Fitting a nanobody to a Porphyromonas crevioricanis protein

The starting design was a nanobody of 123 residues that sat with its CDR2 and CDR3 loops against the strands of its target and a neighbouring stretch of helix and loop. That target was a putative Se/S carrier protein-like domain-containing protein from Porphyromonas crevioricanis. All the structures and binding effects here came from computation, not measurement.

The target sequence was: MAGCNSFYVIFASTRAFLQALERIRKADIPHQVRTVPDYLHPECGMCLYIPAAYRSQSEEKIGQQPDTLFID

The starting nanobody sequence was: QVQLQESGGGLVQPGGSLRLSCAASGDFSRINKVGWYRQAPGHQRELVAVKLGSSRTNYTESVKGRFTISRDNARKMVYLQMNSLKPEDTAVYYCNAARLFLSGGRLDSDDYWGQGTQVTVSS

Modelled complex:
């Protein structure tokens, strides 16, 4: 089922995005890079899209920083 | 399911300050984006300030350093502190709140708007 039980991670900066992407890749967590809609006025136009089954593992690797938003 | 009511607008001289308040009623706990927009006569509504999640903020360039958005979850309030006001800040200011969510793998939102409060900056 396409799009079922997934989440986005939106970052405050390109640096934060790239750091998170590296950690996600090293952990072999399934992911896609997607664009952030303009209406959110992003400073980084890219975000991560990850299956919900990997939510806890992703939070561990990325960290829940005040500037990082998880959307499900 | 969320209703918003702005207050704190008024007439102020250039260089003055105002604090806008936005009171929410209903289920504010699921709101993960709050913002302030403004509309001057003959212009489209434009972003002033947005707060995404707990700390991420962004501002339109013309208000950076002068305006500050904040949120109080316990009181269900959103604020806009406006300092060093200029005549070009004259507009109706609208509070916005949104629940961002995924639907079918796409980012979507439920947006809520207040009725607006007039801010007039003139000598």
């Amino acid at each position: 089922m396409a799009g079922c039980n997934s989440f986005y991670v939106i970052f405050a900066s390109t640096r934060a995005f790239l750091q998170a992407l590296e950690r996600i890749r090293k952990a072999d967590i399934p992911h896609q890079v997607r664009t952030v809609p303009d209406y959110l006025h992003p400073e980084c136009g890219m975000c991560l899209y990850i299956p919900a089954a990997y939510r806890s593992q992703s939070e561990e690797k990325i960290g829940q920083q005040p500037d990082t938003l998880f959307i499900d | 399911q969320v209703q918003l009511q702005e207050s704190g607008g008024g007439l102020v001289q250039p260089g003055g300050s105002l604090r806008l308040s936005c009171a929410a009623s209903g289920d504010f706990s699921r709101i993960n984006k709050v913002g302030w927009y403004r509309q001057a006569p003959g212009h489209q509504r434009e972003l002033v300030a947005v707060k995404l999640g707990s700390s991420r903020t962004n501002y339109t360039e013309s208000v950076k350093g002068r305006f500050t958005i904040s949120r109080d979850n316990a009181r269900k309030m959103v604020y806009l502190q406006m300092n060093s006001l200029k005549p070009e800040d004259t507009a109706v200011y609208y509070c916005n709140a949104a629940r961002l969510f995924l639907s079918g793998g796409r980012l979507d939102s439920d947006d809520y708007w207040g009725q607006g409060t007039q801010v007039t900056v003139s000598s």

Residue numbers run sequentially along each chain, without an antibody numbering scheme. In the binder's CDR3, three leucines made a hydrophobic cluster: L100 lay on target L40 and I71, L102 on target F7, Y8 and Y49, and L107 on target Y8, P37, L40 and I71. The backbone of binder G105 hydrogen-bonded to target R34.

In CDR2, L52 rested on target L69, R56 lay against target A12, and S55 hydrogen-bonded to target D67 and the backbone of P66. Binder L47, V50 and N58 gathered around target H41. Each candidate was built on the best design so far, the incumbent, and compared with it.

The first candidate was S55→I/L100→V/G105→M, and its predicted affinity stayed about level with the incumbent's. Isoleucine traded the serine's hydrogen bonds for packing on target P66, valine kept the leucine's partners, and methionine reached target Y49. Gains and losses may have cancelled, and the starting design stayed.

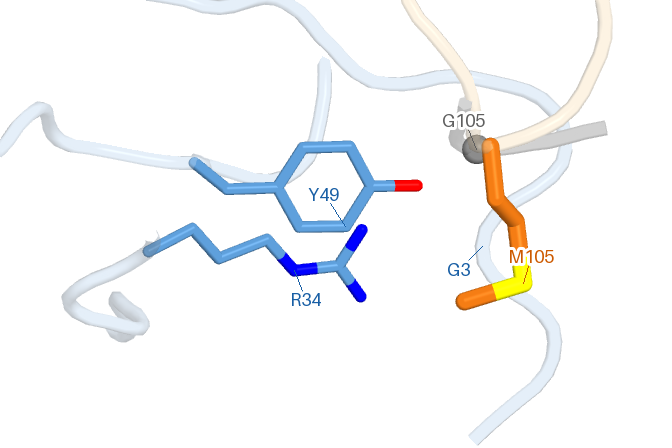
G105→M is shown near target R34 and Y49, with the old residue in gray, the new side chain in orange and target residues in blue. Each close-up shows one of several predicted models, with close polar atoms joined by dashes; the discussion ignores those that don't recur across predictions.

Introducing S54→G/F101→L/S109→R lowered the computed affinity. The original residues had only grazed the target, S54 at its P66, F101 at its I71 and D72, and S109 at its Y39. The candidate had no reliable pose, and such light contacts did not explain the loss.

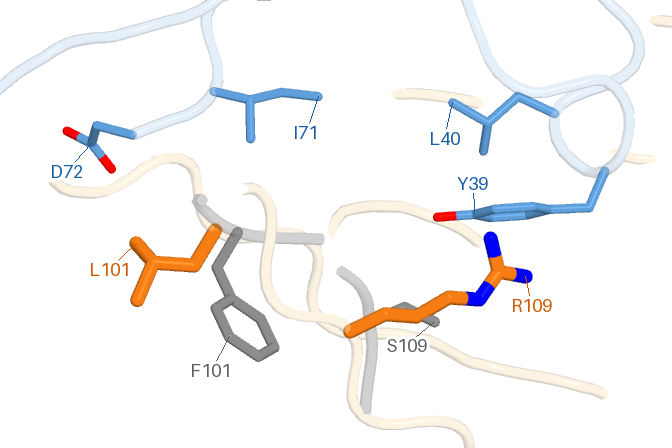
F101→L and S109→R are laid onto the earlier design's pose, near target Y39, I71 and D72.

Swapping in G53→S/S55→D/G105→Y left a weaker predicted binder. An aspartate replaced the serine that bonded to target D67, and two glycines acquired side chains. Charge repulsion or crowding could have contributed, but without a trustworthy structure neither could be singled out.

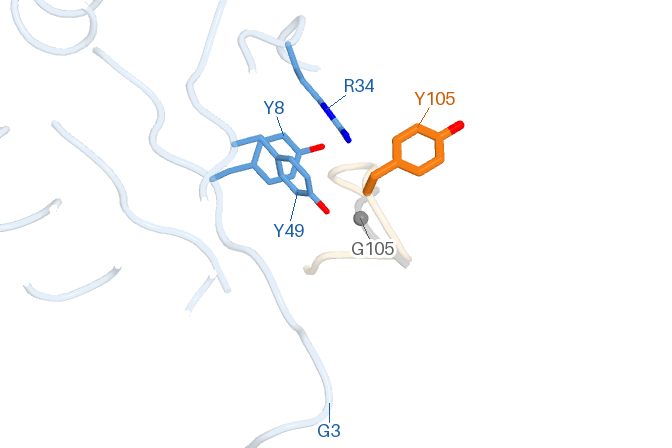
G105→Y is shown with target Y8, R34 and Y49.

The L100→I/L102→G candidate was predicted to bind about as strongly as the incumbent. Binder I100 still covered target L40 and I71. Glycine gave up the leucine's aromatic neighbours but formed a backbone-to-backbone hydrogen bond with target D72, and new backbone bonds reached target Y8 and Y39. These perhaps offset the lost packing. Neither substitution was kept.

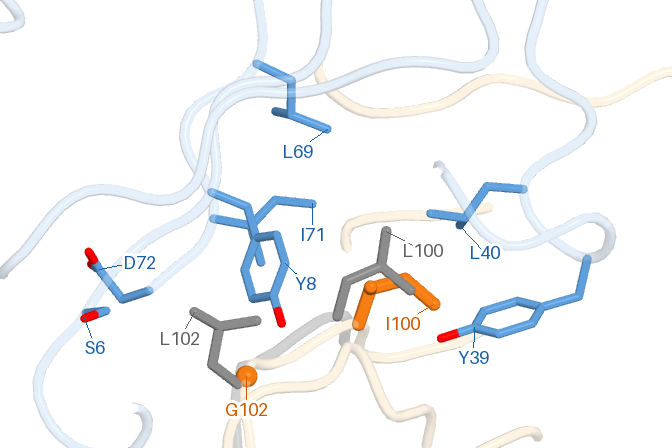
L102→G and L100→I are shown with target Y8, L40, I71 and D72.

Following L102→I/R106→M, the nanobody was predicted to bind more strongly, and this candidate became the incumbent. Isoleucine kept target F7 and Y8 while exchanging Y49 for I71 and D72. Methionine only brushed target Y8 and R34, where arginine had made no lasting contact.

Elsewhere, binder S54 gained a hydrogen bond to target D67 and the backbone of binder L107 gained one to target Y39, although some packing on target L40 was lost. The branched isoleucine may have fitted better across the strands, but the two substitutions came together and shared the credit.

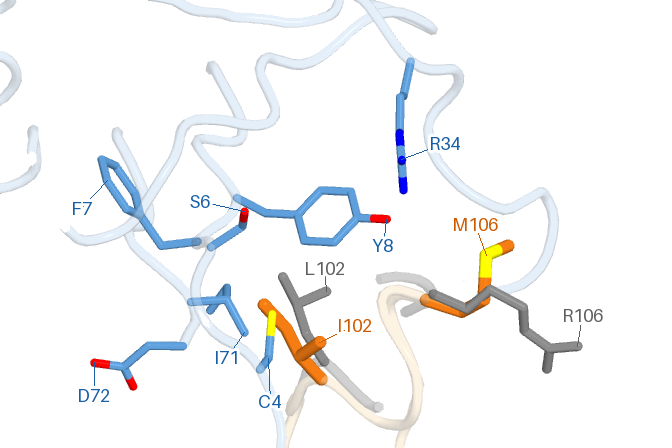
L102→I and R106→M are shown with target F7, Y8, R34, I71 and D72.

With S55→N/I102→H/M106→Y, predicted affinity sank far below the incumbent's, and no dependable pose emerged. Histidine put a polar ring where isoleucine had packed against target F7, Y8 and I71, while asparagine changed the reach of the side chain bonding to target D67. Either might have disturbed the fit, as might the tyrosine.

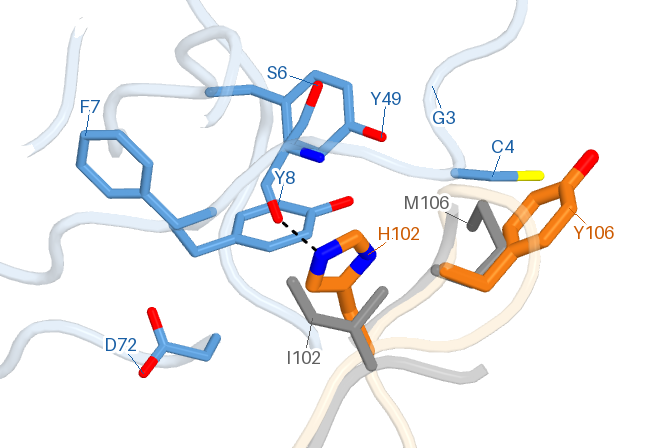
I102→H and M106→Y are shown with target F7, Y8, Y49 and D72.

Introducing L52→Y/S55→Y sharply lowered the modelled affinity. In the incumbent, L52 lay on target L40 and L69, and S55 bonded to target D67. Two large rings may have been too much for that space, though the candidate could not be placed well enough to tell.

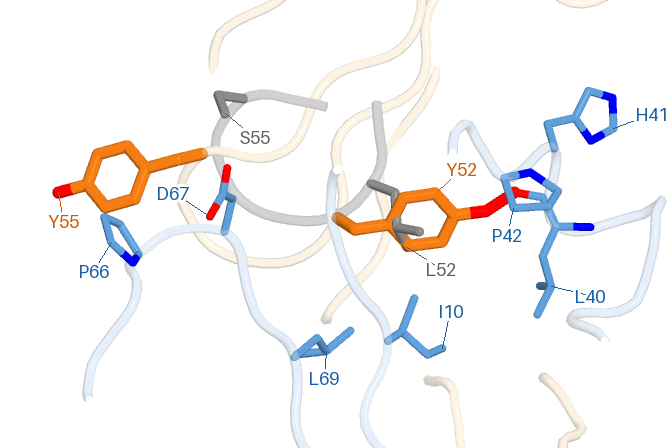
S55→Y and L52→Y are shown with target L40, P66, D67 and L69.

Swapping in L52→I/L107→Y gave a much weaker predicted binder, with no settled position on the target. Binder L107 had nestled among target Y8, P37 and I71, a site that perhaps could not take a tyrosine. The earlier branching of isoleucine at binder position 52 could also have mattered.

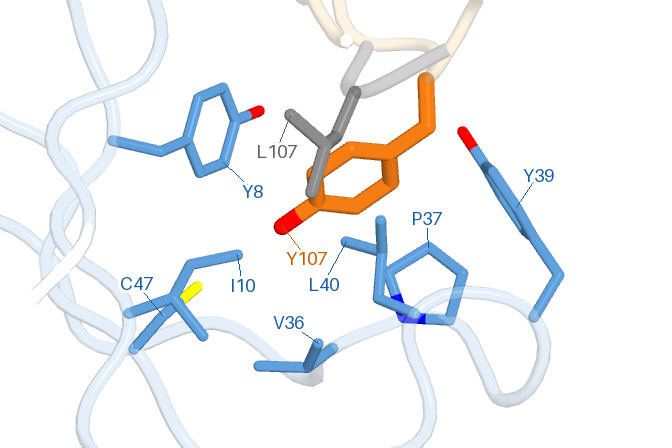
L107→Y is shown with target Y8, P37, Y39 and L40.

The V50→K/I102→L candidate was computed to bind far less strongly than the incumbent, and its pose was uncertain. Binder V50 had packed against target H41, and lysine brought length and charge to that contact. Since leucine at 102 had been accommodated in the starting design, lysine was the likelier culprit, though it was never tested alone.

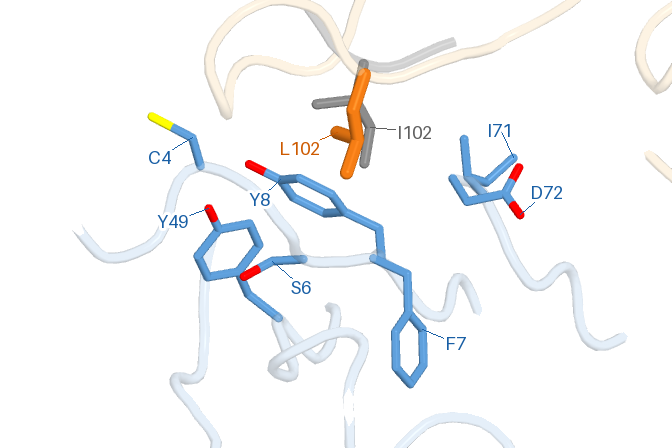
I102→L is shown with target F7, Y8, Y49 and I71.

Following S54→L/L107→K, predicted binding was much weaker. Leucine removed a hydroxyl that had bonded to target D67, and lysine put a charge where the binder had met the nonpolar surfaces of target Y8, P37 and I71. Both were plausible costs, but there was no firm structure to check them against.

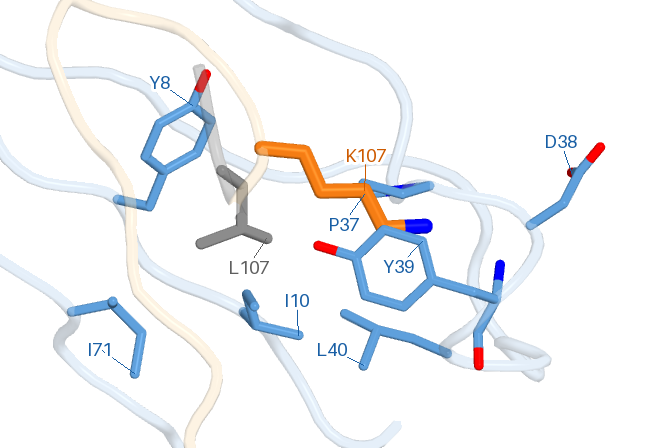
L107→K is laid onto the earlier design's pose, near target Y8, P37, Y39 and I71.

For L52→N/S55→R/G105→Y, the expected affinity fell well below the incumbent's. Arginine might seem a natural partner for target D67, yet no convincing complex formed in the model. The candidate had also made a hydrophobic contact residue polar and enlarged the glycine whose backbone bonded to target Y8 and R34, so the cause stayed open.

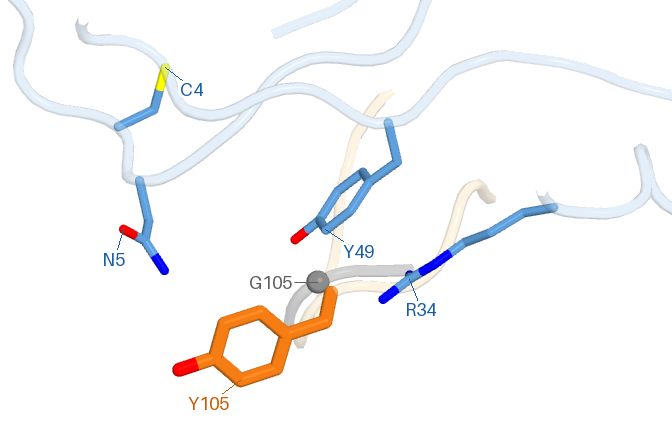
G105→Y is shown with target C4, R34 and Y49.

Introducing S55→G/I102→L/D108→W greatly reduced the predicted affinity and left the pose unresolved. Glycine removed the hydroxyl that bonded to target D67, leucine undid a retained substitution, and tryptophan added bulk where aspartate had scarcely met target Y39. Their separate effects could not be told apart.

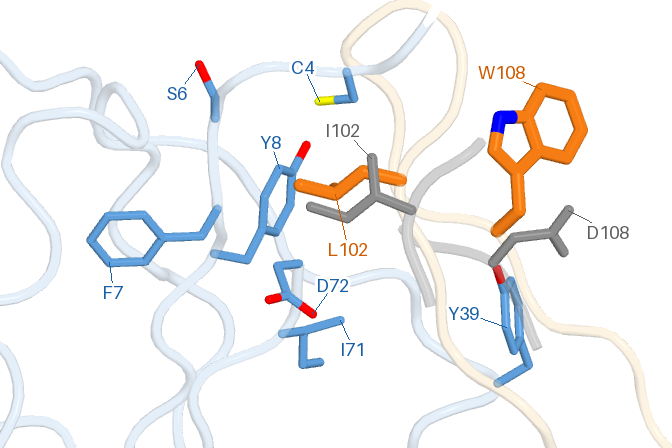
I102→L and D108→W are shown with target F7, Y8, Y39 and I71.

Swapping in V50→L/G105→Y left a weaker binder in the prediction, this time with a pose we could read. Leucine still touched target H41, while tyrosine kept the backbone bonds to target Y8 and R34 and added packing on Y49. However, binder I102 lost target I71, and binder R56 left target F11 and A12 for the backbone of H41. A local gain apparently came at a price elsewhere.

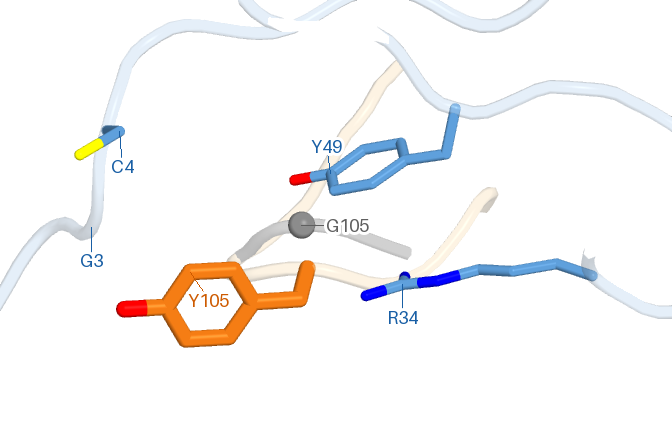
G105→Y is shown with target G3, C4, R34 and Y49.

The L100→M/I102→R candidate was predicted to bind far more weakly than the incumbent. Both original residues had packed on target I71, with binder L100 also covering target L40. No clear pose survived, perhaps because a flexible methionine and a charged arginine matched that hydrophobic surface poorly.

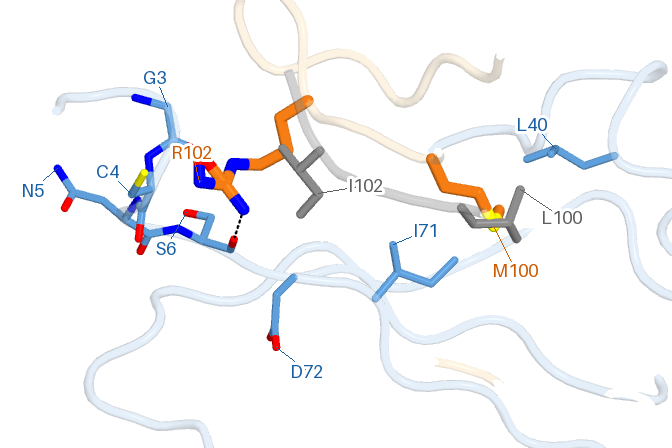
I102→R and L100→M are shown with target S6, L40, I71 and D72.

Following S55→N/L107→Y, modelled binding was much weaker, and the binder could not be reliably positioned. The contacts at stake were the serine's bonds to target D67 and the leucine's packing on target Y8, P37 and I71. Each substitution had now appeared in two large losses, always in company.

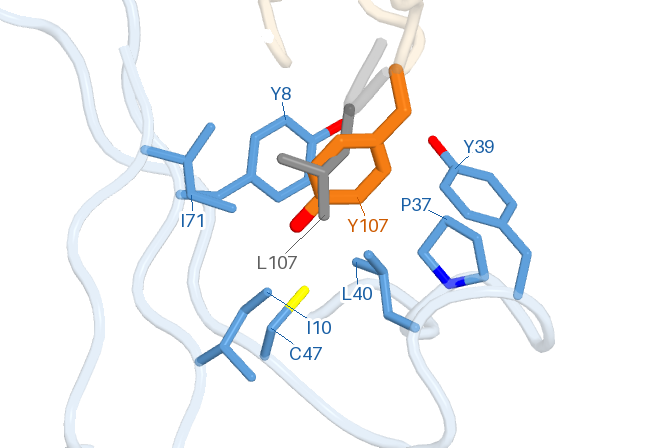
L107→Y is shown with target Y8, P37, Y39 and I71.

With S55→D/L107→I/S109→R, predicted affinity rose above the incumbent's, and all three substitutions were carried forward. Binder I107 kept the leucine's packing and its backbone bond to target Y39. Binder R109 lay against that same tyrosine, as serine had, and binder K33 regained target L40.

The aspartate packed on target P66 and D67 but lost the serine's hydrogen bonds and put two negative charges close together. Binder S54 also lost a bond to target D67. The contacts did not readily explain the gain, though a better CDR3 fit may have outweighed a cost in CDR2.

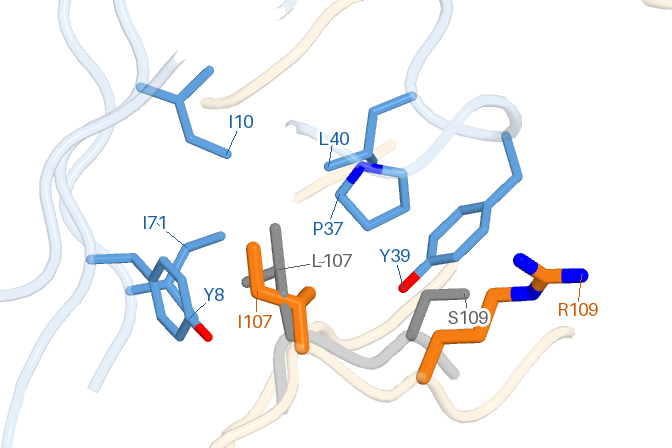
L107→I and S109→R are shown with target Y8, P37, Y39 and I71.

Introducing G105→Q/I107→V cut the computed affinity steeply and gave no credible pose. Valine, a carbon smaller than isoleucine, may have underfilled the site among target Y8, P37 and I71. Alternatively, glutamine may have disturbed the stretch of backbone that bonded to target Y8 and R34.

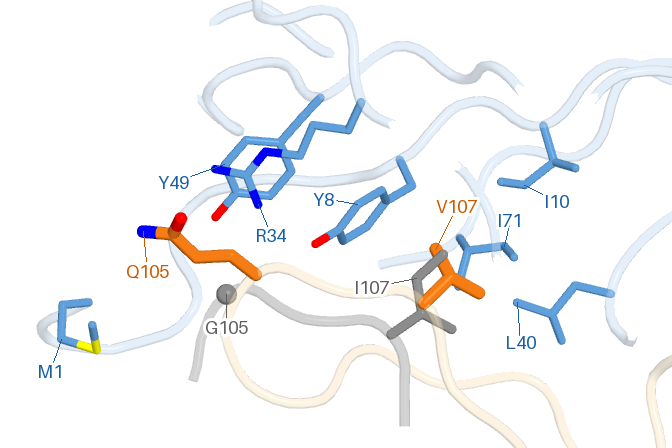
I107→V and G105→Q are shown with target Y8, R34, Y49 and I71.

Swapping in D55→S/R56→I made a far stronger predicted binder, which became the incumbent. Serine removed the like-charge pairing and hydrogen-bonded to both the side chain and backbone of target D67. Where arginine had lain against target A12 and D67, isoleucine reached I10, F11 and T68 as well. Restored polar bonds and broader packing probably both helped, in unknown proportions.

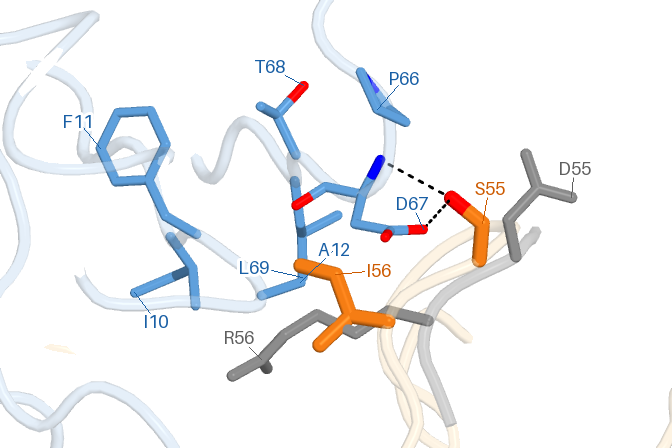
R56→I and D55→S are shown with target I10, F11, A12, D67 and T68.

That candidate was the best design overall, with a confidently modelled interface and predicted binding far better than at the start. It carried R56→I/L102→I/R106→M/L107→I/S109→R, with position 55 back at its original serine.

Its sequence was: QVQLQESGGGLVQPGGSLRLSCAASGDFSRINKVGWYRQAPGHQRELVAVKLGSSITNYTESVKGRFTISRDNARKMVYLQMNSLKPEDTAVYYCNAARLFISGGMIDRDDYWGQGTQVTVSS

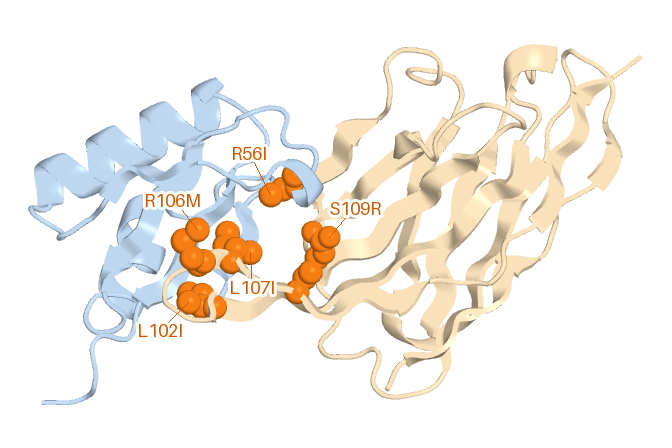
The whole final complex is shown with the target in pale blue, the binder in pale orange and the side chains that differ from the start as orange spheres.

So what did this target want from a binder? The predictions favored medium-sized aliphatic side chains across its hydrophobic face: binder L100 on target L40 and I71, binder I102 on target F7, Y8 and I71, and binder I107 among target Y8, P37 and I71. Backbone hydrogen bonds accompanied that packing, from binder G105 to target Y8 and R34 and from binder I107 to target Y39, on which binder R109 also rested.

In CDR2, they favored a small hydroxyl at 55 to engage target D67, isoleucine at 56 to cover target I10 through A12, and leucine retained at 52 against target L40. Binder Y37, L47 and N58 held target H41 through packing and hydrogen bonds.

The predictions went against candidates with tyrosine, lysine or valine at binder position 107, histidine or arginine at 102, tyrosine or glutamine at 105, or any replacement tried at 50 or 52. Every substitution came with others, so these were warnings about combinations, and S55→D and S109→R each appeared in both a loss and a gain. On the whole, the predictions favored closely fitting aliphatic side chains and preserved hydrogen bonds over added bulk or charge in the hydrophobic contacts.